Designing a minibinder against flagellar protein FlgN

The target is the flagellar protein FlgN from Bacillota, or possibly one domain of it.

Target sequence: MEPLFFELTEVLKQQKEVVKEMLTTAETQNEALRNVDVEALNDALKQLTIQTQQMAKLDPEREELQRKLENELGLNPGASVKEMLEKAPVDIKIELKQVQMELRKDFNKLQELNQLNKLLTKKAIQINSSIMKMYNPNDSQTYQGSGEVKSKDQSTKMLNKTV

The site lies mainly along the target's helices, where hydrophobic side chains are interspersed with polar and charged ones. A 79-residue minibinder rests two helices against it.

Starting binder: MNRKEARRLFREALELLIKIYKESQKQFEKEVERLEKKKDDDDESIRKFKEFLRDYGAEIMVILVEIFDIVVLYLKYLF

Structure prediction before any mutation:
Amino acid sequence: MEPLFFELTEVLKQQKEVVKEMLTTAETQNEALRNVDVEALNDALKQLTIQTQQMAKLDPEREELQRKLENELGLNPGASVKEMLEKAPVDIKIELKQVQMELRKDFNKLQELNQLNKLLTKKAIQINSSIMKMYNPNDSQTYQGSGEVKSKDQSTKMLNKTV
Amino acid sequence: MNRKEARRLFREALELLIKIYKESQKQFEKEVERLEKKKDDDDESIRKFKEFLRDYGAEIMVILVEIFDIVVLYLKYLF
């Protein structure tokens, strides 16, 4: 029983490291969104995909260990790590509890940051689309850095103020 | 939701994430190759290519972030 708890803790530690990497990548994504850095955004999406694949690679090992522990502890199939904690040996319980708490905390952070990044991504699309519509398709004259051509083109900008 | 169902949904969401990501990279490479073959085009072709990169990247990013949100949701049920 103690060897199974030790092995489970080691797998959860590996999954914890992957979640920490996902958090770092999501923070990089957030920064790239705020800076409109398309290359950094693409790199972050690539890293998130790789990191999710790493999680999927570790998951069968975690699942097998939890099934073995369910059988040895007489727990119902599908028992959570939290439920298994209540039956863990004292020596391992502190470390397993810490890893499980850190995993939950980091997933909550990741979910929160992902919601923010999702919102920023949708706003970036709206702003970009609005900017493109404001510019004339023949807009080379508008942005050629002339700077002092004061013409009737400025009076047409009032049309964009509609609700 | 039980752990078995969450694992199934996580795998399905991950498969979709990988599929869409790989398809997006394939389409991106195809578009780059197509524009390289039309090098005699003027500044408008370059501008349209830059607009494609920006617009396509932004829309794919929304889709991937949406799928990733689902992935994270199901992962939480495993712990």

All structures and binding effects described here are computed predictions, and none is an experimental finding. Each step is compared with the reference, the best design so far, and its substitutions carry forward only if it becomes the new reference.

1. Suppose R3→Q is introduced into the binder's first helix. What happens to binding? It is predicted to weaken greatly. R3 forms salt bridges with target E63 and E70 and hydrogen bonds to the backbone of target G78 and A79. The glutamine variant cannot be placed reliably on the target, which suggests that arginine's charge and reach help anchor this end of the binder.

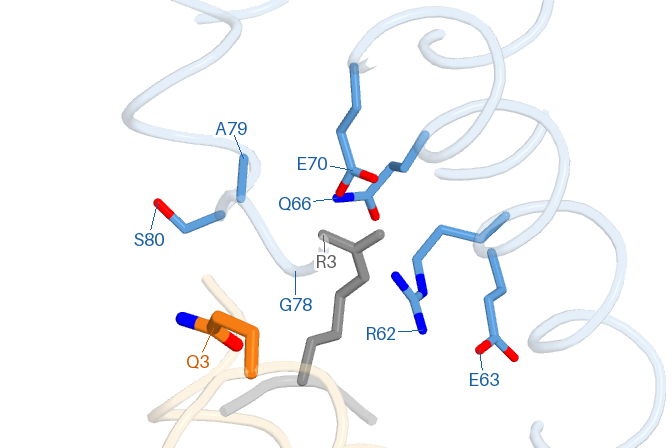
R3→Q, with the old side chain in gray, the new one in orange and target residues, including E63, E70, G78 and A79, in blue. Here and below, any dashes link polar atoms that lie close in one sampled model; the text follows the consensus of the predictions, so the two can differ.

2. Is R3→N, with E66→D in the second helix, an upgrade? No, it is a predicted downgrade. N3 hydrogen bonds to target G78 and E83 but cannot make arginine's salt bridges. The shorter D66 keeps a bridge to target K118 and loses the one to K122, and the binder shifts. Lost charge pairing at either position could be responsible.

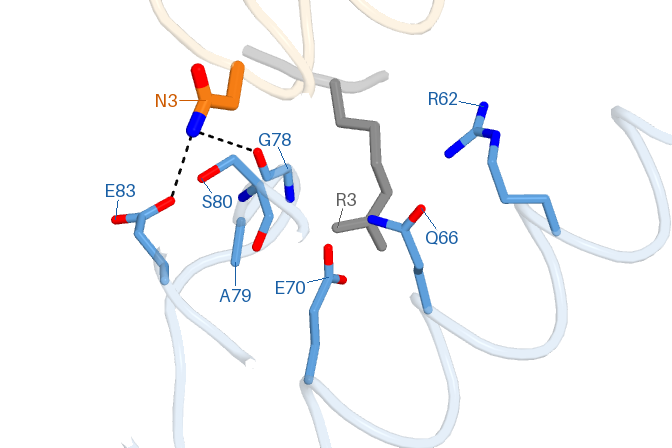
R3→N beside target E70, G78, A79 and E83.

3. Assume E66→D is combined with F79→V at the binder's tail. Is binding predicted to drop? Yes, it is. F79 nestles among target residues including L12, M55, L103 and F107. The smaller valine leaves them for target V81, K82 and Q100 as the binder moves, and D66 again lacks the bridge to target K122. The two effects cannot be separated.

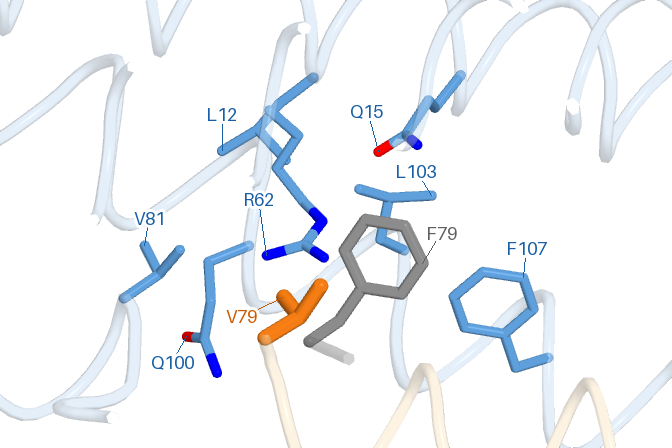
F79→V among target L12, V81, Q100, L103 and F107.

4. Suppose Y21→W goes into the first helix and K76→L into the second. How does binding respond? It is expected to weaken sharply. In the reference, Y21 leans on target K46, while K76 lies against target F107 and hydrogen bonds to N108 and Q111. The variant has no dependable bound arrangement to inspect. Tryptophan's bulk and leucine's inability to make those hydrogen bonds are both plausible causes.

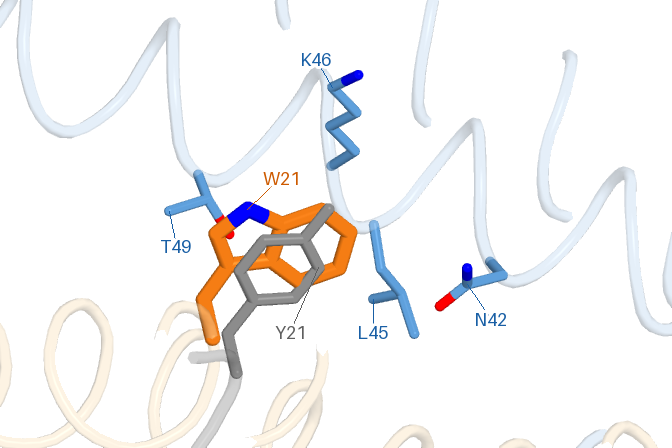
Y21→W near target N42, L45, K46 and T49.

5. Is the first-helix pair R7→S and F10→M an upgrade? No, it is modelled as a downgrade. Serine replaces a salt bridge to target D59 with hydrogen bonds to D59 and R62. Methionine meets target D59, whereas the ring covered T52 and A56. The binder shifts, and its F79 loses target Q15 and M55, so the cost may extend beyond the substituted positions.

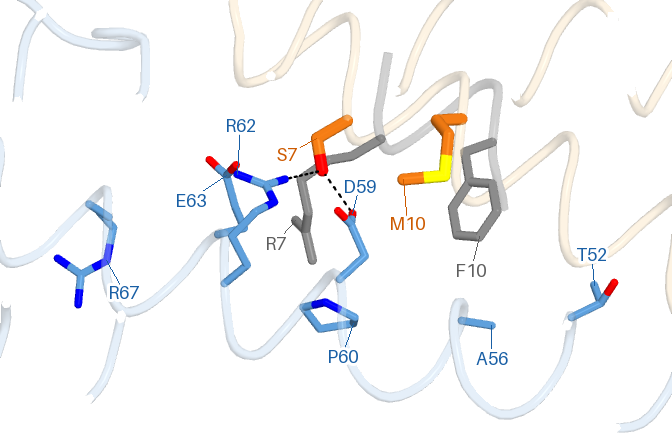
R7→S and F10→M with target T52, A56, D59, R62 and E63.

6. Assume L64→F is made in the second helix. Is binding predicted to drop? No, it is predicted to rise greatly, and this design becomes the reference. Leucine only grazes target L45, while phenylalanine sits against both L45 and L48. Binder Y21 also gains target L45, and binder L53 reaches target V38. The larger ring probably fills hydrophobic space that leucine leaves open.

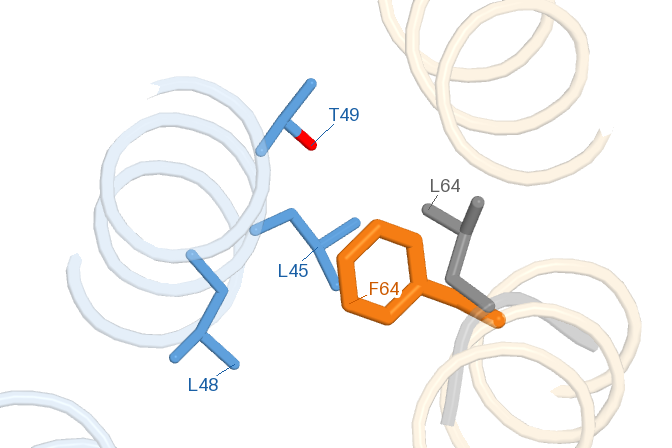
L64→F beside target L45, L48 and T49.

7. Suppose L14→Q in the first helix comes with F68→M in the second. What happens to binding? It is predicted to improve, and both substitutions join F64 in the reference. Q14 keeps target T52 and exchanges Q53 for A56. M68 retains target L110 and N114 but gives up M22 and L48. Meanwhile binder L17 gains target L45 and L48, and binder F10 gains target M55. The first helix may be seated better, though neither substitution can be credited alone.

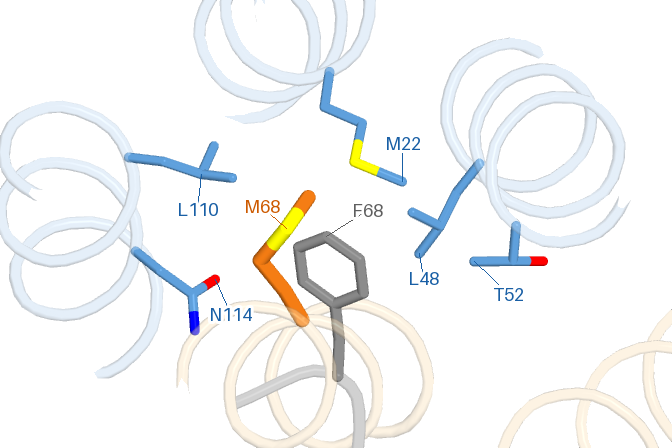
F68→M among target M22, L48, L110 and N114.

8. Is K4→E, early in the first helix, an upgrade? No, the prediction is more of a sidegrade, so K4 stays. Lysine has no lasting contact with the target, and glutamate comes near the similarly charged target E63. Any repulsion seems too small to matter.

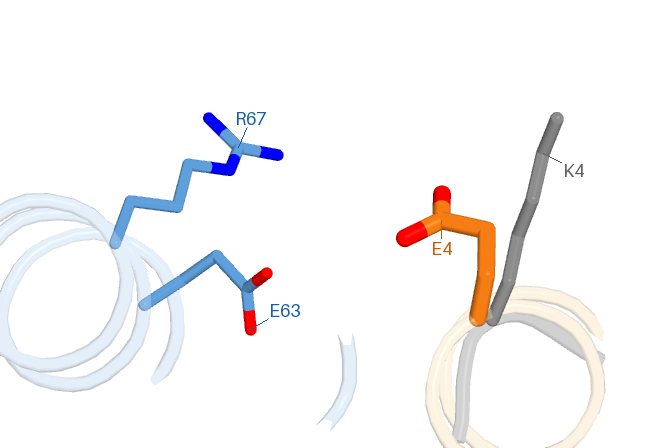
K4→E near target E63 and R67.

9. Assume L75→N and K76→W are introduced late in the second helix. Is binding predicted to drop? Yes, a drop is predicted. L75 contacts target V19 and F107, but asparagine keeps only F107. Position 76 remains peripheral, brushing target F107 as lysine and R104 as tryptophan. Farther away, binder R7 loses its bridge to target E63. A polar amide may suit this hydrophobic patch poorly, although tryptophan could share the blame.

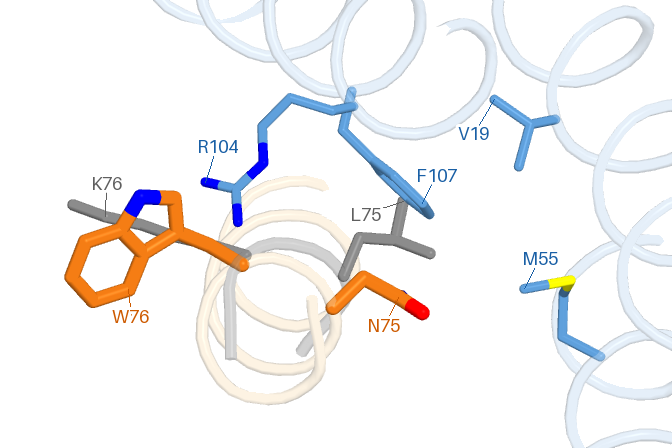
L75→N and K76→W with target V19, M55, R104 and F107.

10. Suppose V62→A is made in the second helix. What becomes of binding? Little change is expected, and V62 stays. Valine only skims target T121 and I125, and alanine still skims T121. Some first-helix contacts rearrange, but this side chain appears to contribute little in the current reference.

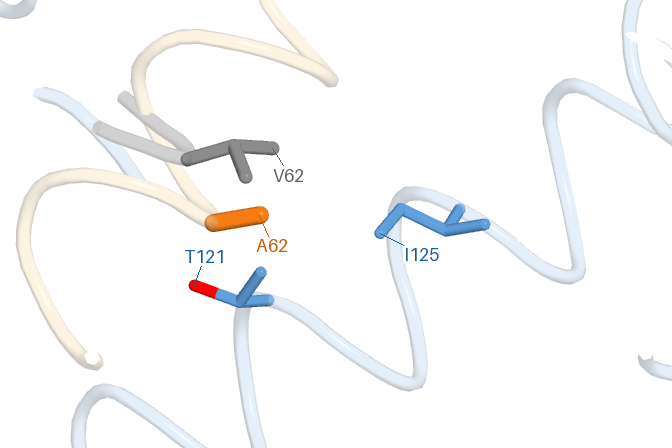
V62→A beside target T121 and I125.

11. Is Q14→M an upgrade? No, it is a large predicted downgrade. Methionine keeps target T52 but loses A56. Binder F10 also parts from target T52 and M55, and binder L17 from target L45. Glutamine may help hold its neighbors in position, something a more hydrophobic side chain does not guarantee.

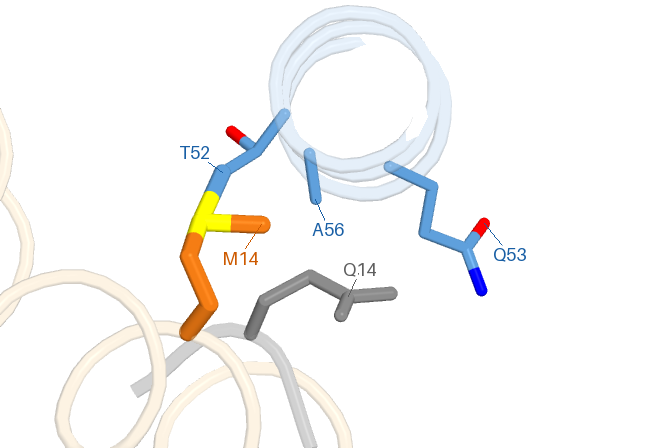
Q14→M with target T52, Q53 and A56.

12. Assume R3→K is paired with Y74→A in the second helix. Is binding expected to fall? Yes, it is predicted to fall. Lysine keeps the positive charge yet loses the bridges to target E63 and E70, making only glancing contact with G78. Alanine removes tyrosine's packing against target M55 and D59 and its hydrogen bond to D59. The binder shifts, and either loss could contribute.

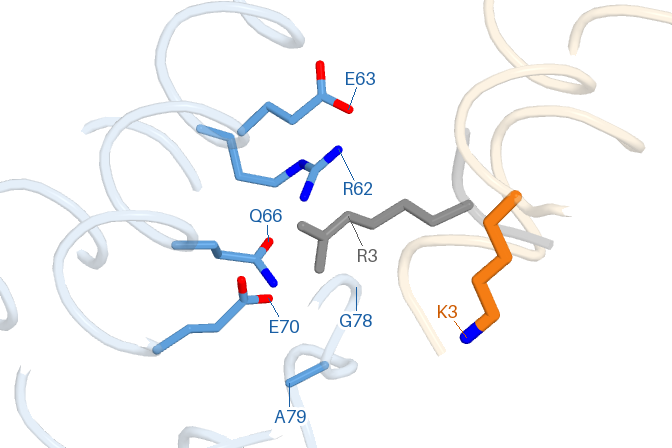
R3→K near target E63, E70, G78 and A79.

13. Suppose F79→E is introduced at the tail. What happens to binding? It is predicted to change little, and F79 stays. The ring's contacts with target L12, L103 and F107 give way to a salt bridge with target R104 and a backbone hydrogen bond with V81. These polar interactions seem to compensate for the lost hydrophobic packing.

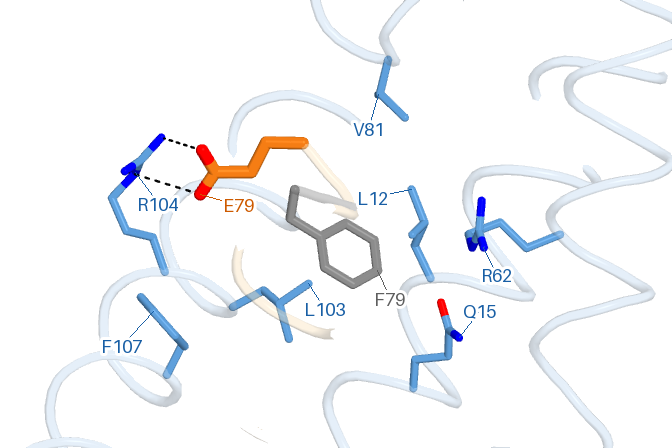
F79→E among target L12, V81, L103, R104 and F107.

14. Is Y21→L together with Y74→F an upgrade? No, it is computed to be a steep downgrade. Y21 spans target L45, K46 and T49, whereas leucine reaches only L45. F74 still lies against target M55 and D59 but lacks the hydroxyl that bonds to D59. Binder R3 also loses its bridges to target E63 and E70. Which tyrosine matters more is unresolved.

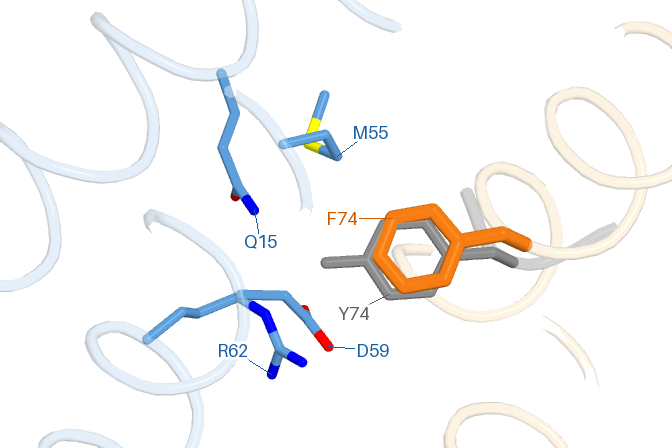
Y74→F beside target Q15, M55, D59 and R62.

15. Assume L17→M in the first helix accompanies G57→A in the second. Is binding predicted to drop? No, it is predicted to stay level, and neither is kept. Methionine preserves contact with target L45, L48 and T49, though not T52. Alanine, like glycine, sits at the fringe of target V38 and L41. Both substitutions appear conservative enough for their surroundings.

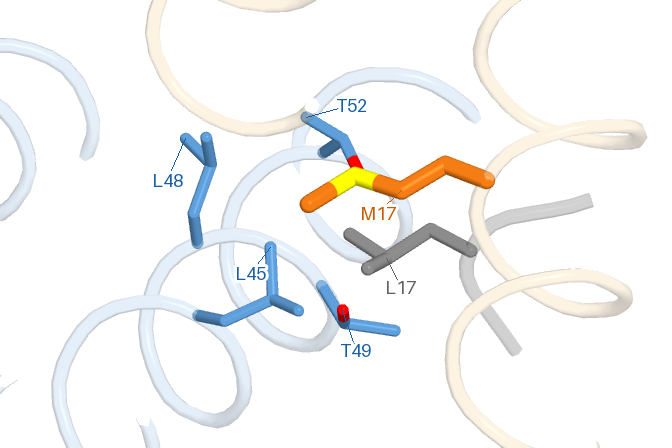
L17→M with target L45, L48, T49 and T52.

16. Suppose I60→F is made in the second helix. How does binding fare? It is predicted to weaken greatly. Isoleucine fits against target L41, N42 and L45, but phenylalanine finds no consistent partner, and binder Y56 loses its hold on target V38 and N42. The ring is probably too bulky for a place isoleucine already fills.

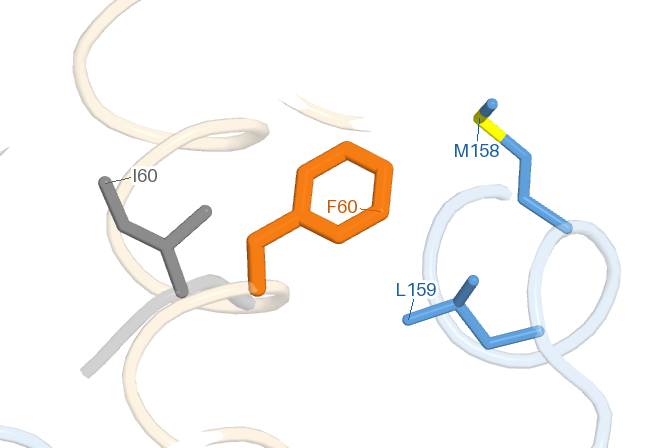
I60→F, with the old binder overlaid on the new pose and target M158 and L159 shown.

17. Is R54→A, in the second helix, an upgrade? No, it is a predicted sidegrade, and R54 stays. Both side chains make only faint contact with target N128, so this arginine seems to add little to the interface.

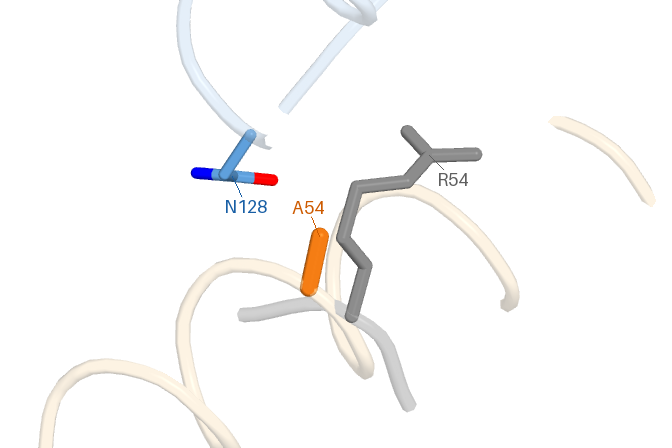
R54→A beside target N128.

The best design overall is the reference from step 7, carrying L14→Q, L64→F and F68→M. It is predicted to bind far better than the starting binder, and its interface is modelled with confidence.

Final binder: MNRKEARRLFREAQELLIKIYKESQKQFEKEVERLEKKKDDDDESIRKFKEFLRDYGAEIMVIFVEIMDIVVLYLKYLF

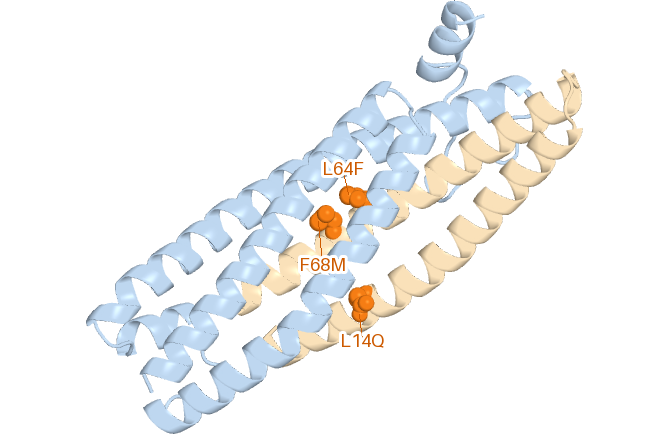
The final complex, with the target in pale blue, the binder in pale orange and the substituted side chains Q14, F64 and M68 as orange spheres.

What does this target want from a binder? The predictions favor a closely fitted hydrophobic center around target L41, L45 and L48. That means an aromatic ring at binder position 64, the clearest single gain, with isoleucine at 60 and leucine or methionine at 17. They also favor glutamine at 14, facing target T52 and A56, alongside methionine at 68, whose own contribution is untested.

Toward one end, the predictions favor arginine at binder position 3, reaching target E63 and E70. They also support keeping the binder's charged R7 and E66, aromatic F10, tyrosines Y21 and Y74, and hydrophobic L75, although that evidence comes from paired substitutions. Binder positions 4, 54, 57 and 62 tolerate the changes tried, and 79 accepts either a ring that packs or a glutamate that pairs with target R104. The changes most clearly disfavored are glutamine at 3, methionine at 14 and phenylalanine at 60. Added bulk appears to help where the target leaves room for it, and to hurt where the fit is already close.